The target was the RNA polymerase sigma factor 70 region 4 type 2 domain-containing protein from Sphingobacteriaceae.

Target sequence: MTAQIKALKDSSRECFNAVYAQYHAKLYQYIYNRTQSAYLAQEVVQLTFIKLWENRIKLSEEFTLDIQLFRIAKTILIDQLRKDKVKLRYSDTVINTTEQVYEDNQVADKDTLKHIYDKLETLPTMRKKVFKLSRMQGLSYKQIAEQLSISPKTVENHISKAIKQIRSAISILLL

Starting minibinder sequence: SEEAARMLTAFLIDAVEEALRTATPEQARRLTSILEGLRDLARRQRRGDDLDPDAVDRFLMNAIVYLNIINQ

Here is the predicted structure of the unmutated complex.
């Protein structure tokens, strides 16, 4: 691993070609699984290797090449999504009414969302109940405390922990 | 599950409302559209409407991705 990084820093085209052959399909699949877009996967892979070559002198020797390569790809993906100004629409009829052929409304990884749902299902029963009463029904902490026969402090703790757990589950999308 | 989707919808409404407080004008347009969709979805979930699960999942995931992008 360190030998590849040193060879890249020495501007070895042979090493660069070997790194490309080794990683391009893995990178493609990584981006495709997260976006369901062959166009974005191809574009991000191309830009990743351009960026690798341009910044090869600055590669860290403290991290393996694969870690640094996937970090470049993640950064490029996020930048591409921001530049494309991905439209977010809700519709039972699906948002196929977007008129642009190269717009990609499918930036979601279905396996990742299923993973988030699984994590939400593991929340303690009382914590789910308190969250639903507060955020879905709009009850105050005191009203919840009275309804469930627990203290307002306990209600506050359940809500705080529920929010943290949900936020943590969502943050795993950021690689 | 439908329970997890309902909980996620409720969480995202609060997250989008919070993001609007510091949003740029372009972000605010996107966030307002997302918020309207989240509120409509929440109403349909409460009514027990027969919703297309794939459309719900796609919408929720796109909202999550956008929130993560602007919070970077």
């Amino acid at each position: 691993m360190t030998a590849q990084i040193k060879a890249l820093k020495d501007s070895s085209r042979e090493c660069f070609n070997a790194v490309y052959a080794q990683y391009h399909a893995k990178l493609y699949q990584y981006i495709y699984n997260r976006t369901q877009s062959a166009y974005l996967a191809q574009e991000v892979v191309q830009l990743t290797f351009i960026k690798l070559w341009e910044n090869r002198i600055k590669l860290s020797e403290e991290f393996t090449l694969d870690i640094q390569l996937f970090r470049i790809a993640k950064t490029i993906l996020i930048d591409q999504l921001r530049k494309d100004k991905v439209k977010l629409r809700y519709s039972d009829t699906v948002i196929n009414t977007t008129e642009q052929v190269y717009e990609d409304n499918q930036v979601a990884d279905k396996d990742t969302l299923k993973h988030i749902y699984d994590k939400l299902e593991t929340l303690p029963t009382m914590r789910k109940k308190v969250f639903k009463l507060s955020r879905m029904q709009g009850l105050s902490y005191k009203q919840i405390a009275e309804q469930l026969s627990i203290s307002p402090k306990t209600v506050e703790n359940h809500i705080s922990k529920a929010i943290k757990q949900i936020r943590s589950a969502i943050s795993i999308l950021l690689l | 599950s439908e329970e997890a989707a309902r909980m996620l919808t409720a969480f995202l409404i609060d997250a989008v409302e919070e993001a609007l407080r510091t949003a740029t004008p372009e972000q605010a347009r996107r966030l307002t559209s997302i918020l309207e969709g989240l509120r409509d979805l929440a109403r349909r979930q409460r009514r027990g409407d027969d919703l297309d699960p794939d459309a719900v999942d796609r919408f929720l995931m796109n909202a999550i991705v956008y929130l993560n992008i602007i919070n970077q």

All structures and outcomes described here were predicted computationally, and none was verified by experiment.

The first candidate combined D14Y and R30Q, and it outperformed the starting design in silico. On the binder's first helix, Asp14 had formed a salt bridge with target Arg135, whereas tyrosine lay against both that arginine and target Ile163. On the second helix, Arg30 had only grazed target Lys85 and Leu88, while glutamine leaned on target Arg82 and hydrogen-bonded to it. An aromatic ring can cover nonpolar surface, and a neutral amide may suit basic neighbours, but the binder also shifted and neither mutation could be credited alone. Both were carried forward in the running best.

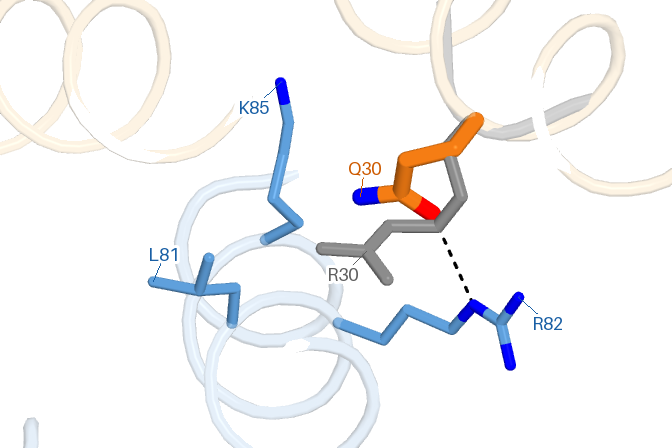
R30Q near target Leu81, Arg82 and Lys85, with the old side chain in gray, the new one in orange and target residues in blue. Only one of the repeated predictions is pictured each time, with dashes for its possible hydrogen bonds; the text counts only contacts that most of the models share.

Next came M7F with N68F, a pair predicted to be very harmful. Met7, on the binder's first helix, had rested against target Lys128, Phe131 and Lys132, while Asn68, on the third, had lightly brushed target Ile170, Leu173 and Leu174. The mutated binder could not be placed reliably, so there were no new contacts to explain the decline. Both mutations were dropped.

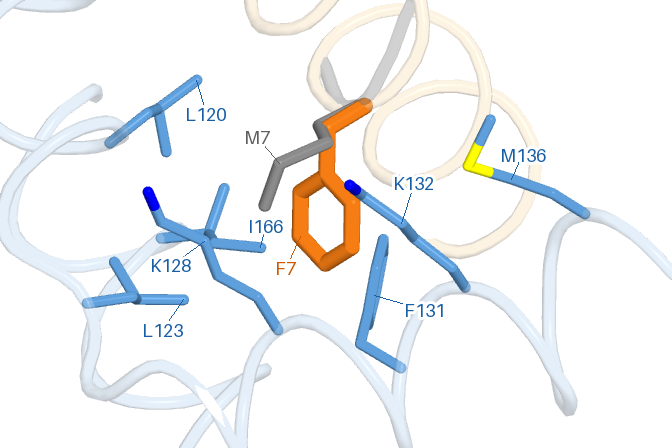
M7F shown with target Leu120, Lys128, Phe131 and Lys132.

Tried alone, M7F underperformed the running best in silico. Phenylalanine kept methionine's partners and also reached target Leu120, Leu123 and Ile166, but binder Ala10 lost touch with target Phe131. A rigid ring may have fitted less comfortably than a flexible chain, despite touching more of the target. The mutation was rejected, though the milder decline suggested that N68F had added to the previous candidate's trouble.

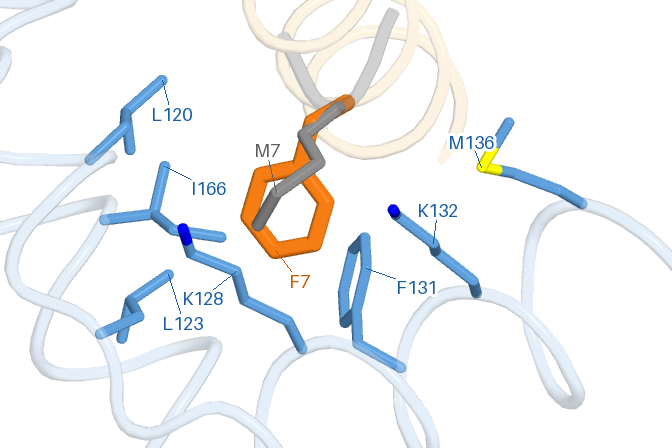
M7F among target Leu120, Leu123, Phe131 and Ile166.

The combination of A10W and G37K was predicted to be harmful. On the first helix, tryptophan exchanged alanine's contact with target Phe131 for target Arg135 and Met136. On the second, Gly37 had skimmed target Tyr90, whereas lysine formed a salt bridge with target Glu62. The binder moved, separating its Phe11 from target Ile163 and its Asp57 from its packing against target Tyr117. The larger side chains may have cost more in overall fit than they added locally, and neither was kept.

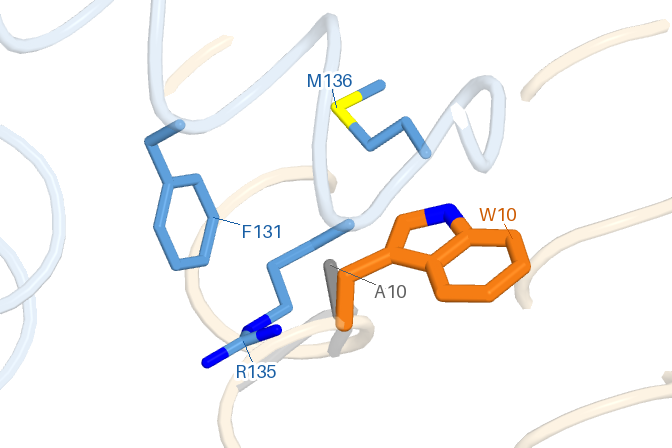
A10W beside target Phe131, Arg135 and Met136.

A candidate pairing M7F with M61F underperformed in silico. Binder Phe7 made the same contacts as when tried alone, and Ala10 again lost target Phe131. On the third helix, Met61 had touched target Ala108, Thr112 and Leu113; its replacement met target Thr35, Asp109, Thr112 and Leu173. Since M7F was already unfavorable by itself, the effect of M61F remained unclear. The running best stood.

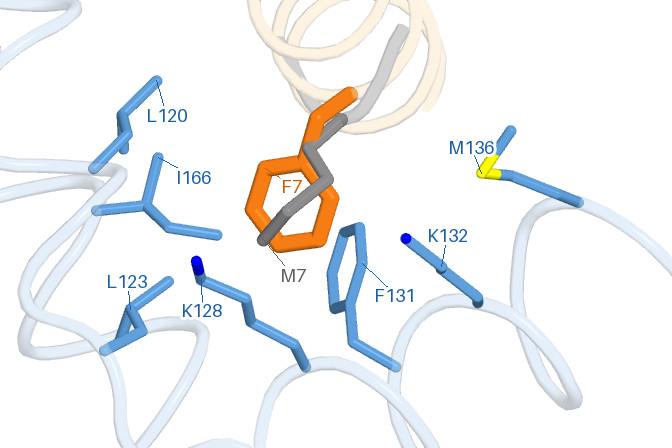
M7F with target Leu123, Lys128, Phe131 and Met136 around it.

The single mutation A15F was predicted to be helpful. Ala15, on the binder's first helix, had made no lasting contact, but phenylalanine reached target Ile163, Ile166, Arg167 and Ile170. Nearby, binder Phe11 gave up target Arg167 and gained target Leu120 and Leu123, while binder Met7 also gained Leu120. The ring probably covered an isoleucine-rich patch that alanine was too short to reach. A15F joined D14Y and R30Q in the running best.

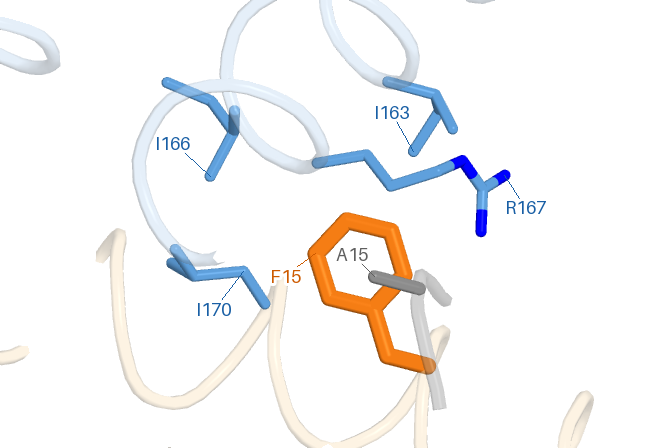
A15F facing target Ile163, Ile166, Arg167 and Ile170.

With F11I and L51V, the next candidate underperformed in silico. Binder Phe11 had been nestled among target Leu120, Leu123, Phe131, Ala162, Ile163 and Ile166. Isoleucine retained only Phe131 and Ile166, and the binder changed position. Binder residue 51, in a loop, had no stable partner as either leucine or valine, making the lost ring the likelier cause. Neither mutation was retained.

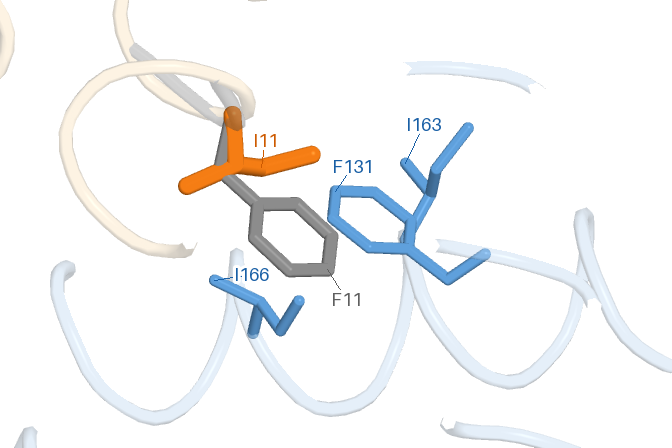
F11I next to target Phe131, Ile163 and Ile166.

E17K and L51H together were predicted to be severely harmful. Glu17, on the binder's first helix, had formed a salt bridge with target Arg135, so lysine could have turned attraction into repulsion. That remained a guess, because no dependable binding arrangement emerged and histidine might also have disturbed the binder's loop, where Leu51 had lacked a steady target contact. The pair was discarded.

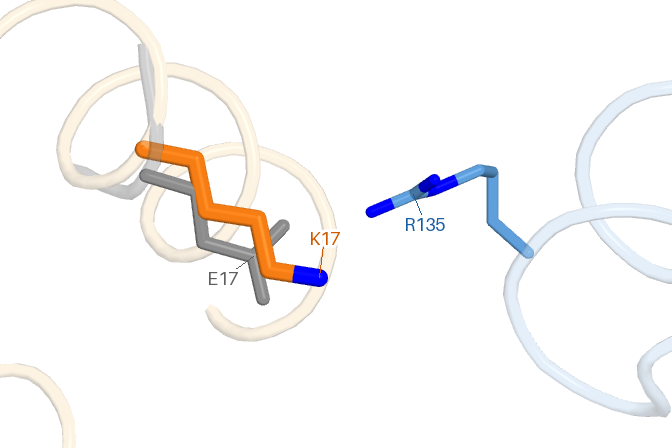
E17K shown with target Arg135.

Introducing E3Q and L51F was predicted to be harmless, leaving the design about level with the running best. Near the start of the first helix, glutamine gave up Glu3's salt bridge and packing with target Lys132, while the new phenylalanine in the loop found target Ile95. Either both changes mattered little or they offset each other. With no clear gain, they were not adopted.

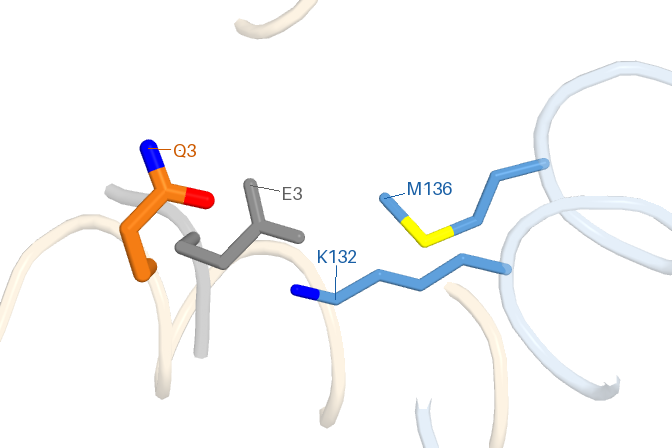
E3Q near target Lys132 and Met136.

F11V, made on its own, underperformed in silico and was set aside. Like isoleucine, valine touched only target Phe131 and Ile166. Binder Met7 also lost target Leu120, and binder Ala10 lost target Phe131. This isolated change supported the inference that a short, branched side chain could not fill the hydrophobic space occupied by the phenylalanine.

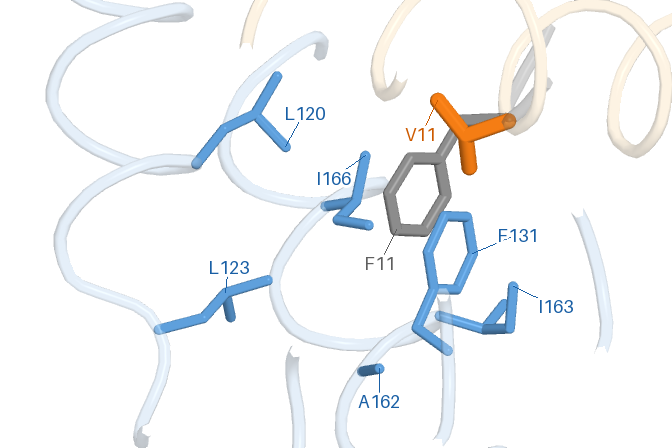
F11V among target Leu120, Leu123, Phe131, Ala162, Ile163 and Ile166.

The candidate carrying E18D and R58A roughly matched the running best in silico. At position 18 on the first helix, aspartate preserved glutamate's salt bridge with target Arg167. On the third helix, alanine lost Arg58's contact with target Tyr102, while neighbouring binder Phe59 picked up target Ile95. A shorter acid seemed adequate and the binder's arginine dispensable, but the running best was unchanged.

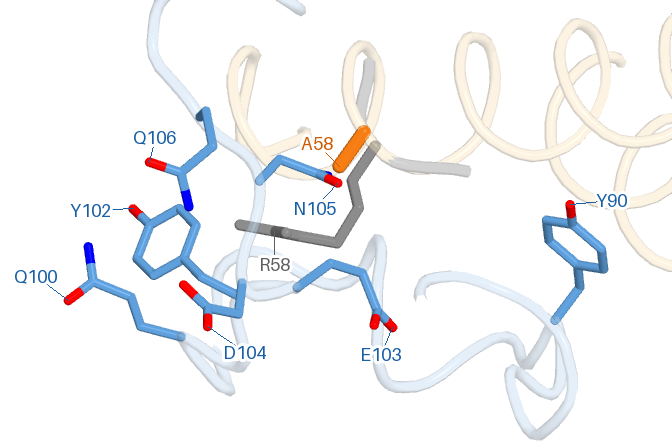
R58A with target Tyr90, Gln100, Tyr102 and Asp104.

When L12A was combined with M61I, the result was predicted to be harmful. Alanine removed the first helix's faint contact between Leu12 and target Ile170. Isoleucine kept Met61's contact with target Thr112 and added target Leu113. Despite some gains elsewhere, binder Ala5 and Leu8 lost target Tyr117 and Leu120, respectively, and binder Asn68 lost its hydrogen bond to the backbone of target Leu173. Looser seating of the first helix was a possible cause, though neither mutation could be singled out. Both were left behind.

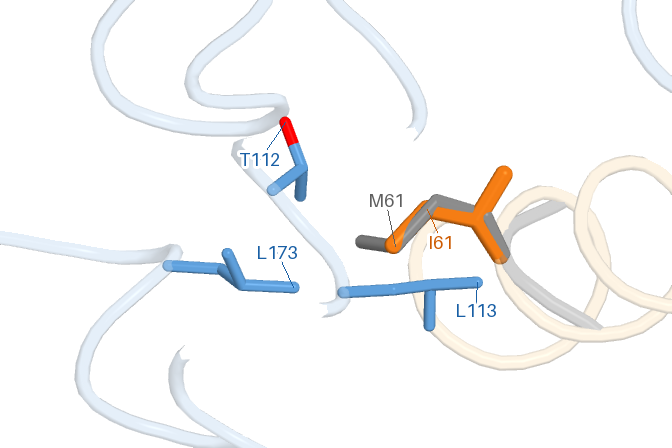
M61I beside target Thr112, Leu113 and Leu173.

E18Q with L51M underperformed in silico and was not carried forward. Neutral glutamine lost the salt bridge to target Arg167, and methionine found no regular partner from the loop. The binder shifted, and its Asn68 lost hydrogen bonds to the backbone of target Ile170, Ile172 and Leu173. Set beside the tolerated aspartate, this suggested that charge mattered more than length at position 18, although neither substitution was tested alone.

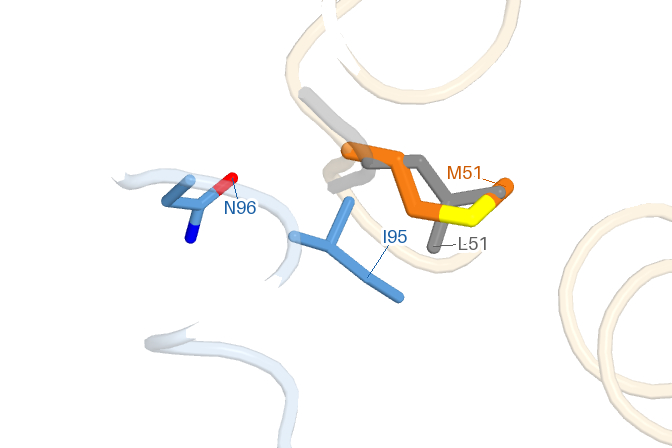
L51M shown with target Ile95 and Asn96.

By itself, R58N was predicted to be harmless but no improvement. The binder settled differently, with asparagine hydrogen-bonding to target Arg71 in place of arginine's packing against target Tyr102. Binder Phe59 and Asn62 gained target Phe63, while binder Asn68 lost some of its bonds to the target backbone. Position 58 again appeared tolerant, and the running best kept its arginine.

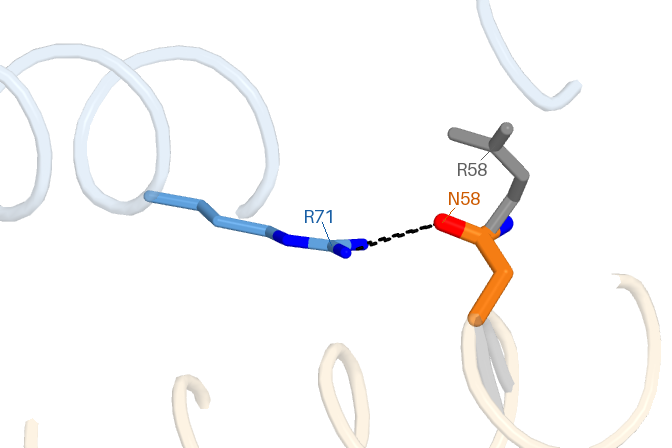
R58N next to target Arg71.

The F15G candidate underperformed by a wide margin in silico and was rejected. Glycine lost the ring's contacts with target Ile163, Ile166, Arg167 and Ile170. As the binder moved, its Met7, Leu8 and Phe11 all parted from target Leu120. The phenylalanine had probably helped seat the whole first helix, and glycine's flexibility may also have weakened the helix itself.

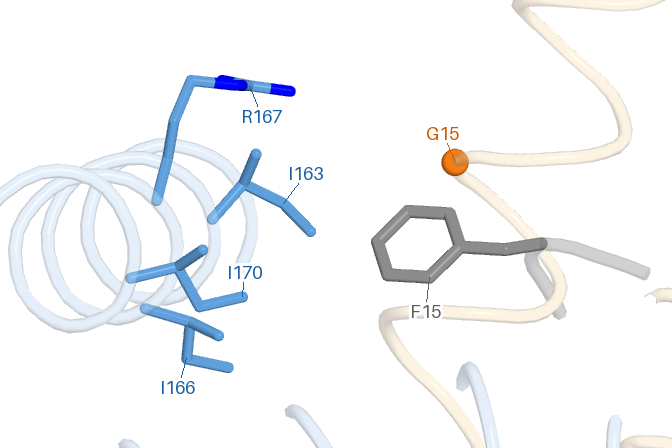
F15G opposite target Ile163, Ile166, Arg167 and Ile170.

The best design overall carried D14Y, R30Q and A15F. It far outperformed the starting design in silico, and its interface was predicted with confidence.

Final sequence: SEEAARMLTAFLIYFVEEALRTATPEQARQLTSILEGLRDLARRQRRGDDLDPDAVDRFLMNAIVYLNIINQ

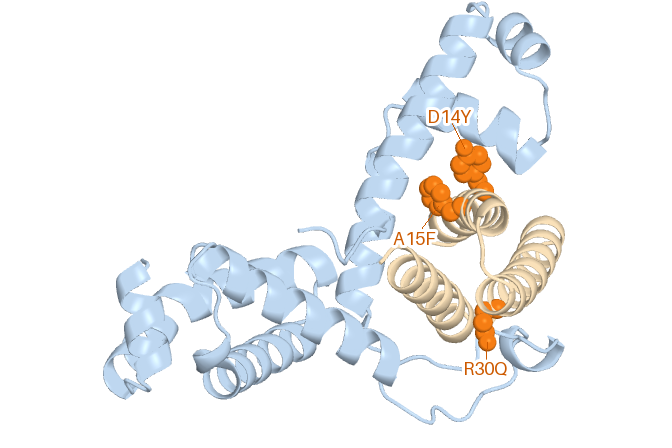
The final complex, with the target in pale blue, the binder in pale orange and side chains that differ from the start as orange spheres.

For this target, the predictions favored a hydrophobic face on the binder's first helix. The clearest preferences were phenylalanine at position 11, amid target Leu120, Leu123, Phe131 and Ile166, and at position 15, against target Ile163, Ile166 and Ile170. Flexible Met7, aliphatic Leu8 and small Ala10 filled out this binder face, along with Tyr14, whose benefit was never separated from that of Gln30. At its edge, acids at binder positions 17 and 18 complemented target Arg135 and Arg167. On the third helix, Met61 lay against target Thr112 and the Asn68 amide bonded to the backbone around target Ile172, while position 58 accepted smaller side chains.

The predictions argued most directly against shrinking binder residues 11 or 15 and against phenylalanine at 7. Paired mutations gave less certain warnings about removing the negative charge at 17 or 18, replacing Met61, or placing bulky rings at 10 or 68. Added bulk was favored where it reached uncovered nonpolar surface and left the rest of the helix well seated.